A leucine, grouped with alanines and isoleucines on an otherwise largely polar helical surface, marked the binding site on this methyl-accepting chemotaxis protein from Gracilibacillus. The sequence used may represent just one domain.

Target: MEKQYEIMQQALVLAETLQEGILHIQTELNQSNFSNTMYLFEDVVHAFSSIESANKQLNESVISEELFEQTDKVKKAIELVVNQYELGNKGKVQEILQFNLLPAIKRWRTTMEQSFHPFILN

Starting design, a 91-residue minibinder: MEELREVILRYLREEYGLDDEEAEEIYEDFEEILAEEGISGDGEELIDKIIEFFENGDVDDDYVYFLAWQLVIRLKLIVLKRRERRRRRRR

Modelled complex:
């Protein structure tokens, strides 16, 4: 329980931080070198993957089907962005970030907050 | 903390090619983040594990692993935001 509490707290903080990373990538793509954003995106992906892995270790009473579904949607959106980074397609990266990945991250965070809320605030 | 400071400064210089002055300025901003997370004080074991993460890219502690990724992303955001301000001023 103590490990799960710490995992839930840090997962929420990291999820907020990686969303900030995506928002900054959007800003950089509007103003700067495309390849600079790829290094930040790679770290965002590593952070997301670590949250996904840790959440699988949590008690099934904490983790809902909805959270699994929203996690999968973020993962799929990440794959779309990775594909366009590999192709060097800046415009498609911008489009997918705006219309697919960022909305998916926001819904995923909300779902995770709702799933974790009863255990953190108690 | 002094060892962590030197590790972060080295990371900044090596990863971003920053000179000593830029690295110090970025570390000052980052130090506020460390304080927010409670890292500035009594957690010698925690500090050692964060150092391990920055040196090796991994650490055998799930809590520290999450915290370290948060710290890495926030540190990069400081670097990139400062580069954006410099570009804006030159234009």

The binder laid its fourth helix along the target's helices. Its Phe66 and Trp69 both met that leucine, target Leu14. At one end, binder Tyr63 rested against target Glu6 and Gln10; toward the other, binder Lys76 formed a salt bridge with target Asp43, and binder Leu77 and Leu80 lay against target His24.

Every structure and outcome here was computed, and none was measured in a laboratory. Each variant was made from, and compared with, the best design so far, called the incumbent.

## Variant 1: position 91

Asparagine in place of Arg91, at the binder's tail, left predicted affinity about the same. Neither side chain held a steady contact with the target, and the starting design remained the incumbent.

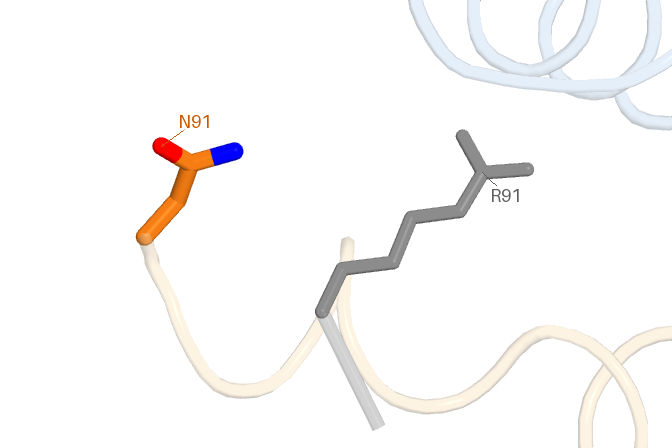
Asparagine (orange) in place of Arg91 (gray), with the old binder laid onto the new pose and no target residue (blue in close-ups) near enough to draw. Each close-up shows one of several predicted models, with close polar atoms joined by dashes; only those that persist from model to model count as bonds in the text.

## Variant 2: position 3

Arginine in place of Glu3 was level with the incumbent by the score and was not kept. The charge reversal fell in the binder's first helix, where neither residue steadily touched the target.

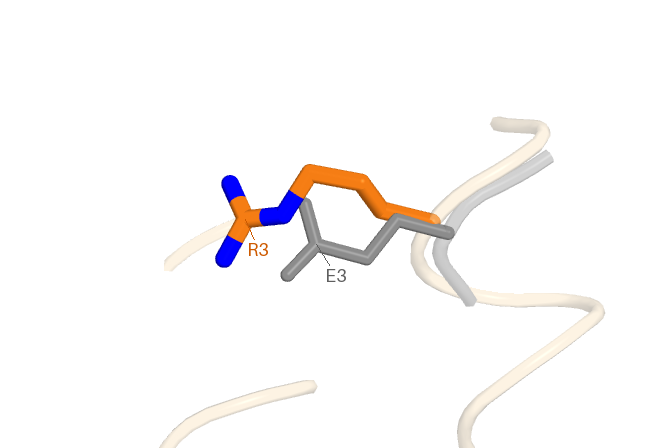
Arginine in place of Glu3, with no target residue near enough to draw.

## Variant 3: positions 62 and 67

Histidine in place of Asp62, with glutamine in place of Leu67, made little difference to expected affinity. The histidine met target Ala54 and hydrogen-bonded to target Gln57, which the aspartate had only grazed. The glutamine, like the leucine, just brushed target Gln10. The added contacts brought no net gain, and the incumbent stayed.

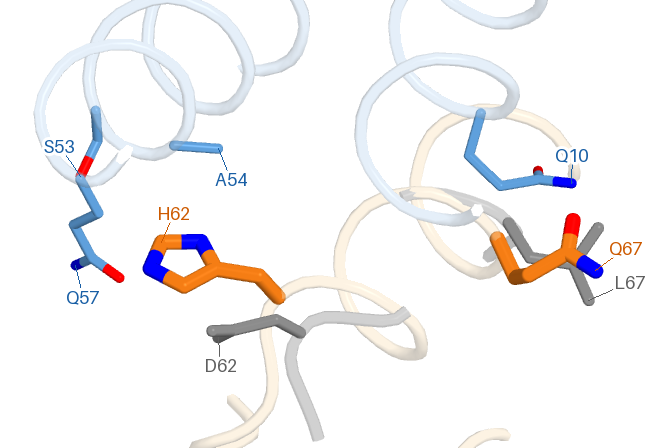
Histidine in place of Asp62 and glutamine in place of Leu67, near target Gln10, Ala54 and Gln57.

## Variant 4: position 69

Glycine in place of Trp69 was expected to reduce affinity. The tryptophan had covered target Leu14, Asp43 and His46; without it, the binder could not be placed reliably. Glycine probably left a gap and loosened the helix, and it was discarded.

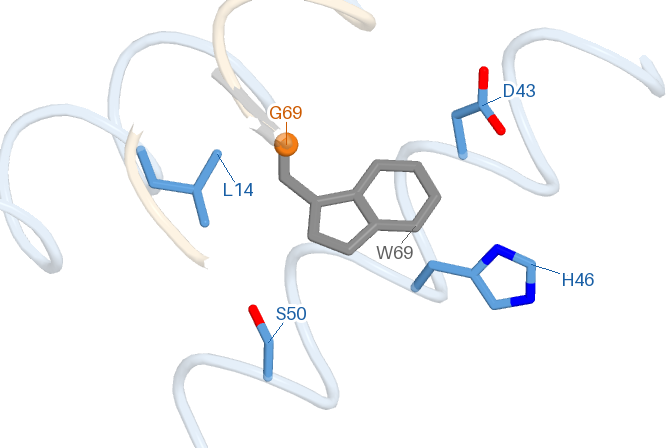
Glycine in place of Trp69, laid onto the earlier pose, near target Leu14, Asp43 and His46.

## Variant 5: position 69

Methionine in place of Trp69 was far superior by the score and became the incumbent. It kept target Leu14 and His46 but exchanged Asp43 for Ala47. Nearby, binder Phe66 reached target Ile7 and binder Leu67 settled against target Gln10, while binder Glu84 gained a hydrogen bond to target Gln31. A flexible nonpolar chain plausibly filled the space that glycine left empty, yet let the helix seat better than a rigid indole did.

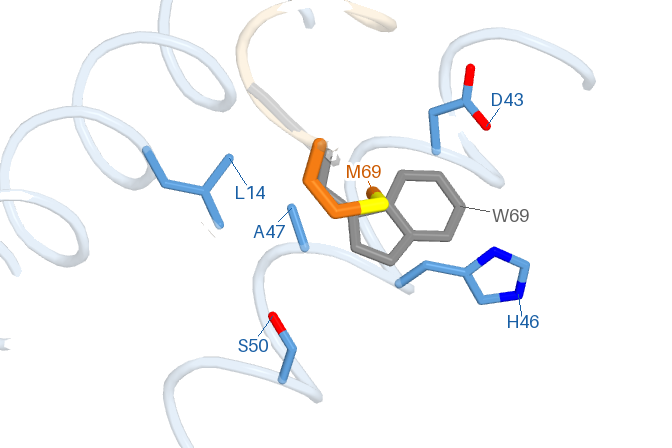
Methionine in place of Trp69, near target Leu14, Asp43, His46 and Ala47.

## Variant 6: positions 46 and 63

Glutamate in place of both Leu46 and Tyr63 was expected to reduce affinity sharply. Binder position 46, in the third helix, had no steady target contact either way. At 63, packing against target Glu6 and Gln10 gave way to a negative charge beside Glu6, and binder residues 66, 67 and 69 lost contacts too. Repulsion was a plausible cause, though the substitutions were not separated. Neither was kept.

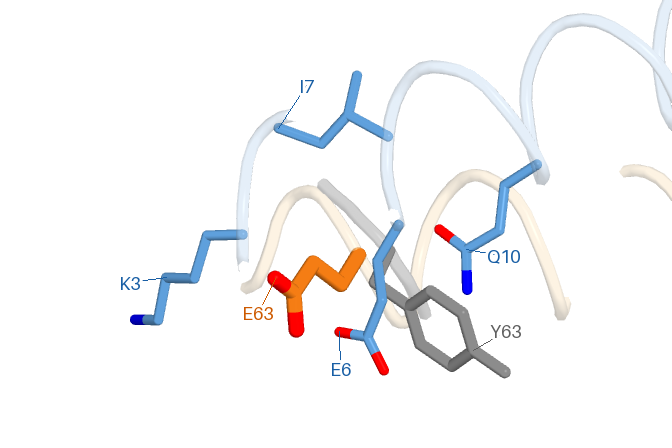
Glutamate in place of Tyr63, near target Lys3, Glu6, Ile7 and Gln10.

## Variant 7: position 63

Histidine in place of Tyr63 proved far inferior by the score and was dropped. It still met target Glu6 and Gln10, but binder Leu67 lost Gln10. The smaller, more polar ring may have supported this end of the helix less well.

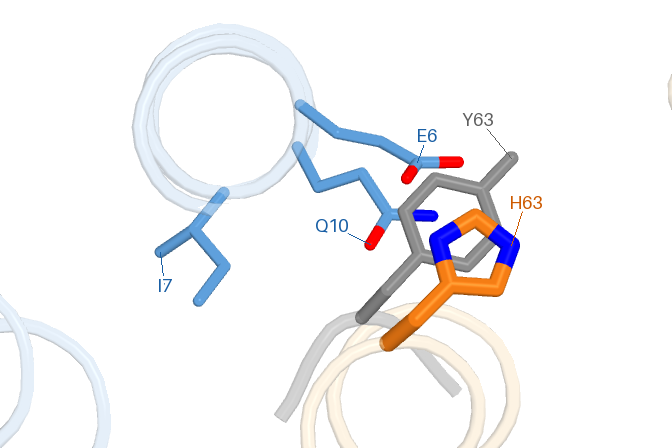
Histidine in place of Tyr63, near target Glu6, Ile7 and Gln10.

## Variant 8: positions 80 and 84

Valine in place of Leu80, with arginine in place of Glu84, brought a large expected reduction in affinity. The valine gave up target His24 and Leu40 for Glu28. The arginine turned a like-charge encounter with target Glu28 into a salt bridge but lost the hydrogen bond to target Gln31. Better charge pairing did not rescue the combination, and the incumbent stood.

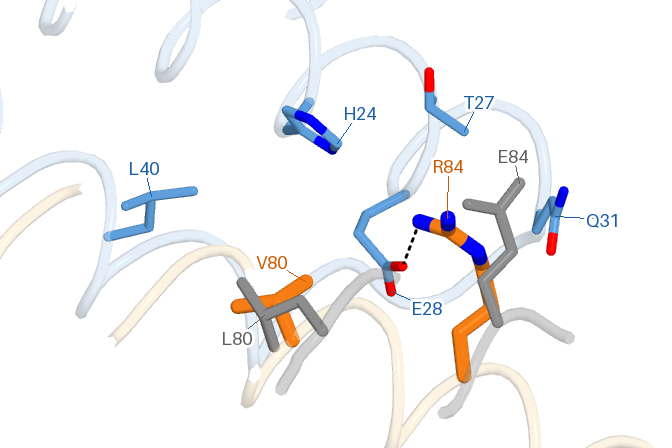
Valine in place of Leu80 and arginine in place of Glu84, near target His24, Glu28, Gln31 and Leu40.

## Variant 9: positions 37 and 77

Glutamine in place of Glu37, with tyrosine in place of Leu77, was far inferior by the score. Binder position 37, in the second helix, lost its faint touch on target Gln10. The tyrosine kept target His24 but not Glu20, while binder Leu80 shifted from His24 to target Glu28 and Asn36. The bulky ring may have displaced the helix, although its effect was not isolated. The pair was set aside.

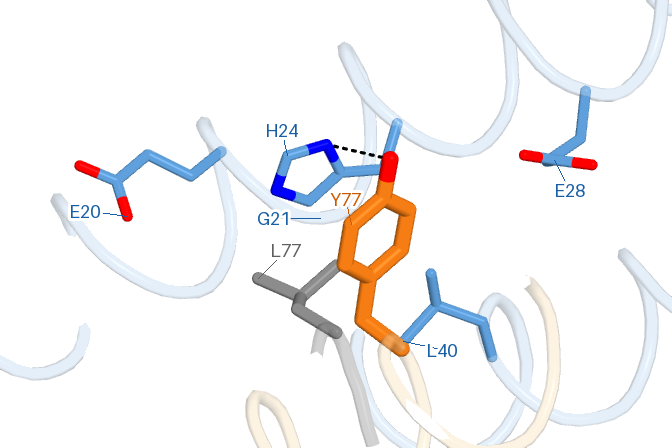
Tyrosine in place of Leu77, near target Glu20, Gly21 and His24.

## Variant 10: position 67

Glutamate in place of Leu67 was expected to reduce affinity greatly and was rejected. The leucine had lain against target Gln10, whereas the variant had no dependable pose. A charge was probably costly in this partly covered position.

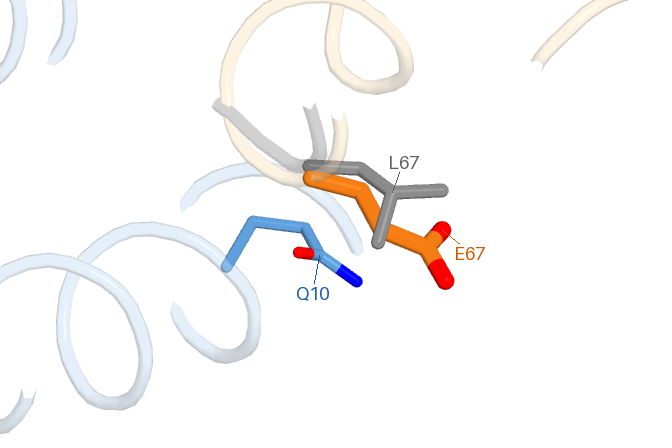
Glutamate in place of Leu67, near target Gln10.

## Variant 11: positions 80 and 81

With tyrosine in place of Leu80 and arginine in place of Lys81, predicted affinity held roughly steady. The tyrosine preserved the contacts with target His24 and Leu40, suggesting room for a ring, and the arginine skimmed His24 as the lysine had. The incumbent was unchanged.

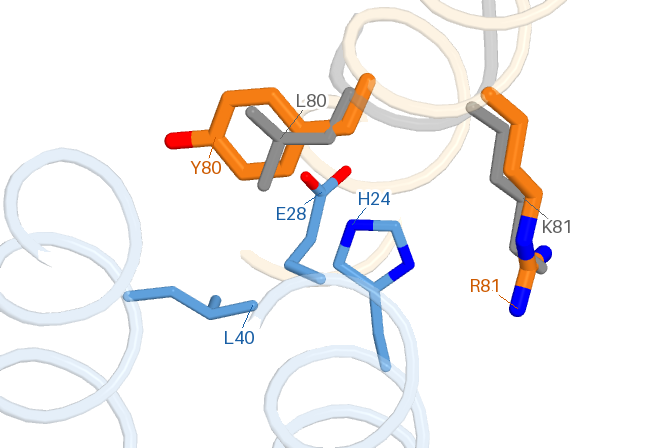
Tyrosine in place of Leu80 and arginine in place of Lys81, near target His24, Glu28 and Leu40.

## Variant 12: position 80

Glutamate in place of Leu80 roughly tied by the score and was not adopted. It retained target His24, lost Leu40 and came close to the like charge of Glu28. Such tolerance suggested a position partly open to solvent.

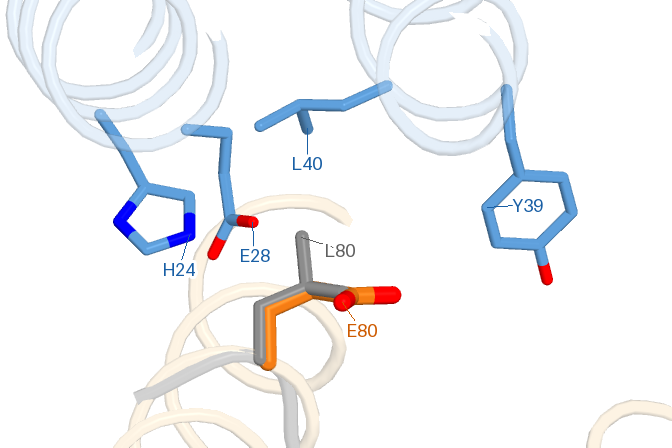
Glutamate in place of Leu80, near target His24, Glu28 and Leu40.

## Variant 13: position 80

Proline in place of Leu80 was far inferior by the score and was abandoned. Where leucine had met target His24 and Leu40, no trustworthy pose emerged. Proline lacks the backbone hydrogen that a helix needs, so a position tolerant of rings and charge probably still required helical geometry.

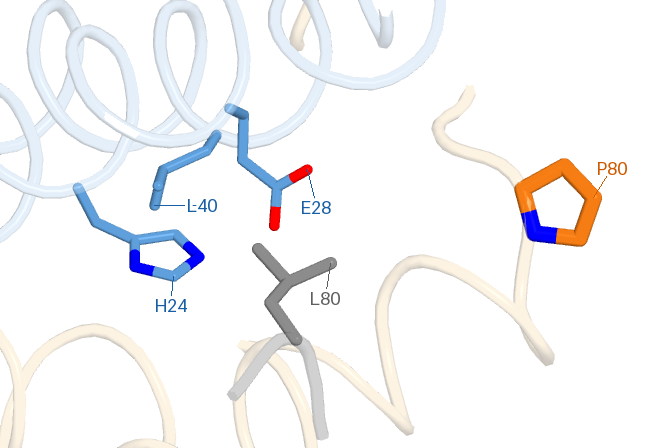
Proline in place of Leu80, laid onto the earlier pose, near target His24, Glu28 and Leu40.

## Variant 14: position 63

Leucine in place of Tyr63 was expected to reduce affinity, so the tyrosine stayed. The leucine kept target Glu6 but traded Gln10 for Ile7, while binder Phe66 lost Ile7 and binder Leu67 lost Gln10. As with histidine and glutamate, a smaller residue seemed to disturb its neighbours' packing.

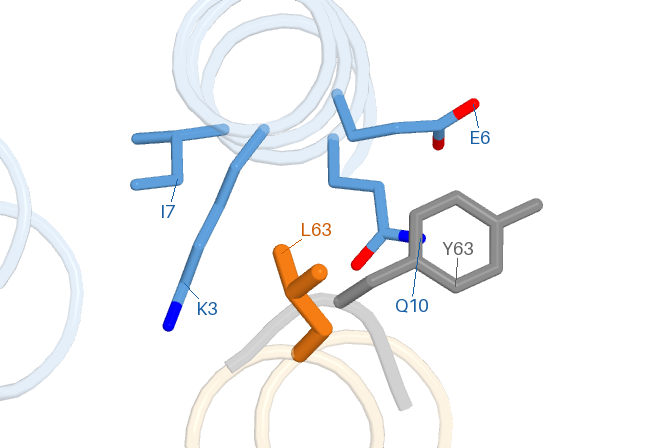
Leucine in place of Tyr63, near target Glu6, Ile7 and Gln10.

## Variant 15: position 77

Lysine in place of Leu77 was inferior by the score and went no further. It formed a salt bridge with target Glu20 and a backbone hydrogen bond with target His24. However, binder Leu80 moved toward target Glu28 and Asn36, as in the tyrosine variant, and binder Glu84 and Arg87 lost their bonds to target Gln31 and Glu28, respectively. The local gains apparently cost more along the helix.

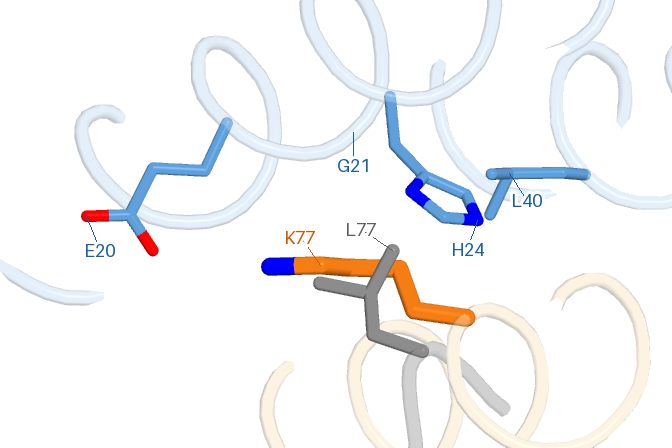
Lysine in place of Leu77, near target Glu20, His24 and Leu40.

## Variant 16: position 67

A steep reduction in affinity was expected with tyrosine in place of Leu67. The ring hardly reached target Gln10, and binder Met69 lost target His46, although binder Gln70 gained target Leu14. Compact, uncharged leucine seemed the better fit and was retained.

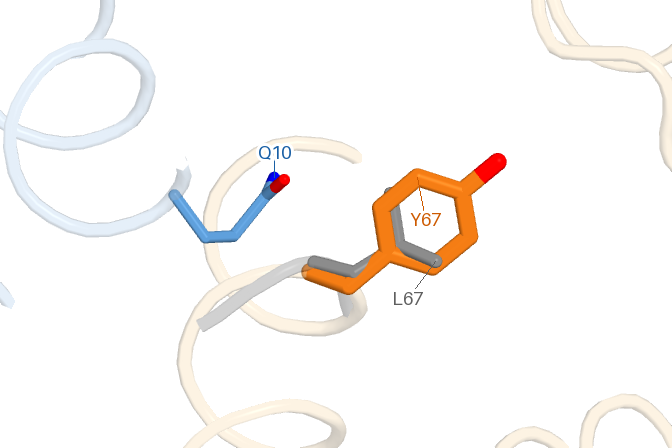
Tyrosine in place of Leu67, near target Gln10.

## Variant 17: position 70

Phenylalanine in place of Gln70 was far inferior by the score and was dropped. Both residues met target Val13 and Thr17, but binder Leu67 lost target Gln10. Crowding was possible, though the contacts did little to explain so large a loss.

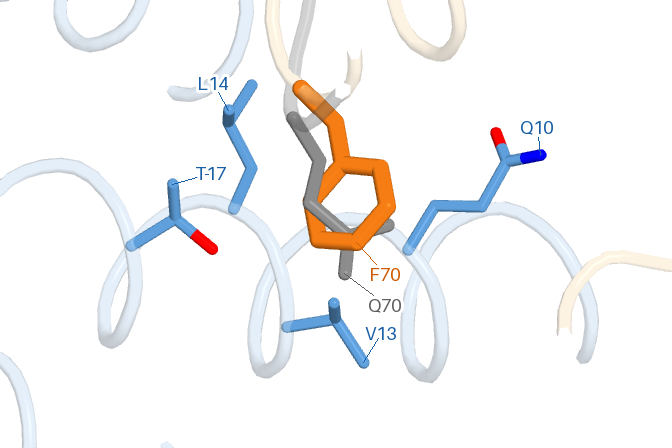
Phenylalanine in place of Gln70, near target Val13, Leu14 and Thr17.

## Variant 18: position 70

Valine in place of Gln70 was expected to enhance affinity, and this variant became the incumbent. It kept target Val13 and Thr17 and added Leu14. A short nonpolar side chain probably matched this patch better than either a polar amide or a large ring.

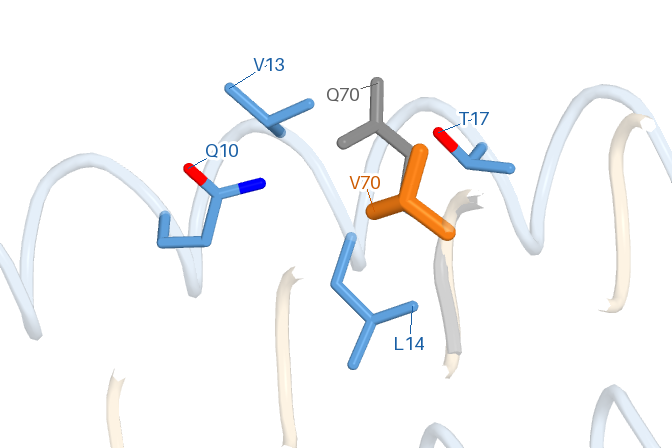
Valine in place of Gln70, near target Val13, Leu14 and Thr17.

## Variant 19: positions 37 and 66

Glutamine in place of Glu37, with leucine in place of Phe66, was superior by the score, and both were carried forward. The glutamine hydrogen-bonded to target Gln10, which the glutamate had only brushed. The leucine lost target Ile7 but kept Gln10, Ala11, Leu14, Ser50, Ile51 and Ala54. Binder Val70 lost target Thr17, and binder Asp61 its salt bridge with target Lys3. Either substitution might have supplied the gain; the same glutamine had made no steady contact in variant 9.

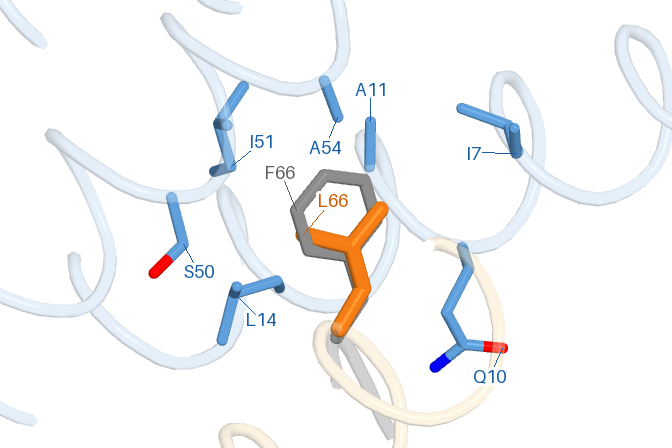
Leucine in place of Phe66, near target Gln10, Ala11, Leu14, Ser50, Ile51 and Ala54.

## What the predictions favored

The best design carried Gln37, Leu66, Met69 and Val70. It was far superior to the start by the score, and its interface was predicted with confidence.

Final design: MEELREVILRYLREEYGLDDEEAEEIYEDFEEILAEQGISGDGEELIDKIIEFFENGDVDDDYVYLLAMVLVIRLKLIVLKRRERRRRRRR

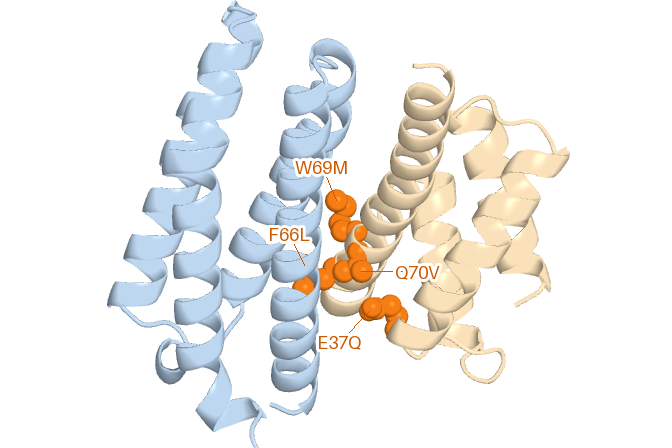
The final complex, with the target pale blue, the binder pale orange and the substituted side chains as orange spheres.

The predictions favored an unbroken helix surrounding target Leu14 with modestly sized nonpolar side chains: methionine at binder position 69, valine at 70 and leucine at 66, the last tested only alongside Gln37. Around target Gln10 they favored tyrosine at binder position 63 and leucine at 67, with Gln37 supplying a hydrogen bond.

Farther along, leucine was preferred at binder position 77, against target Glu20 and His24, while 80 was more permissive. Binder Arg74, Lys76 and Arg87 paired with target Glu20, Asp43 and Glu28, respectively, but were never varied.

The choices to avoid in the binder were large rings at 67, 69, 70 and probably 77, glycine at 69, proline at 80, acid at 67 and smaller residues at 63. New salt bridges did not improve predicted affinity where neighbouring contacts were lost.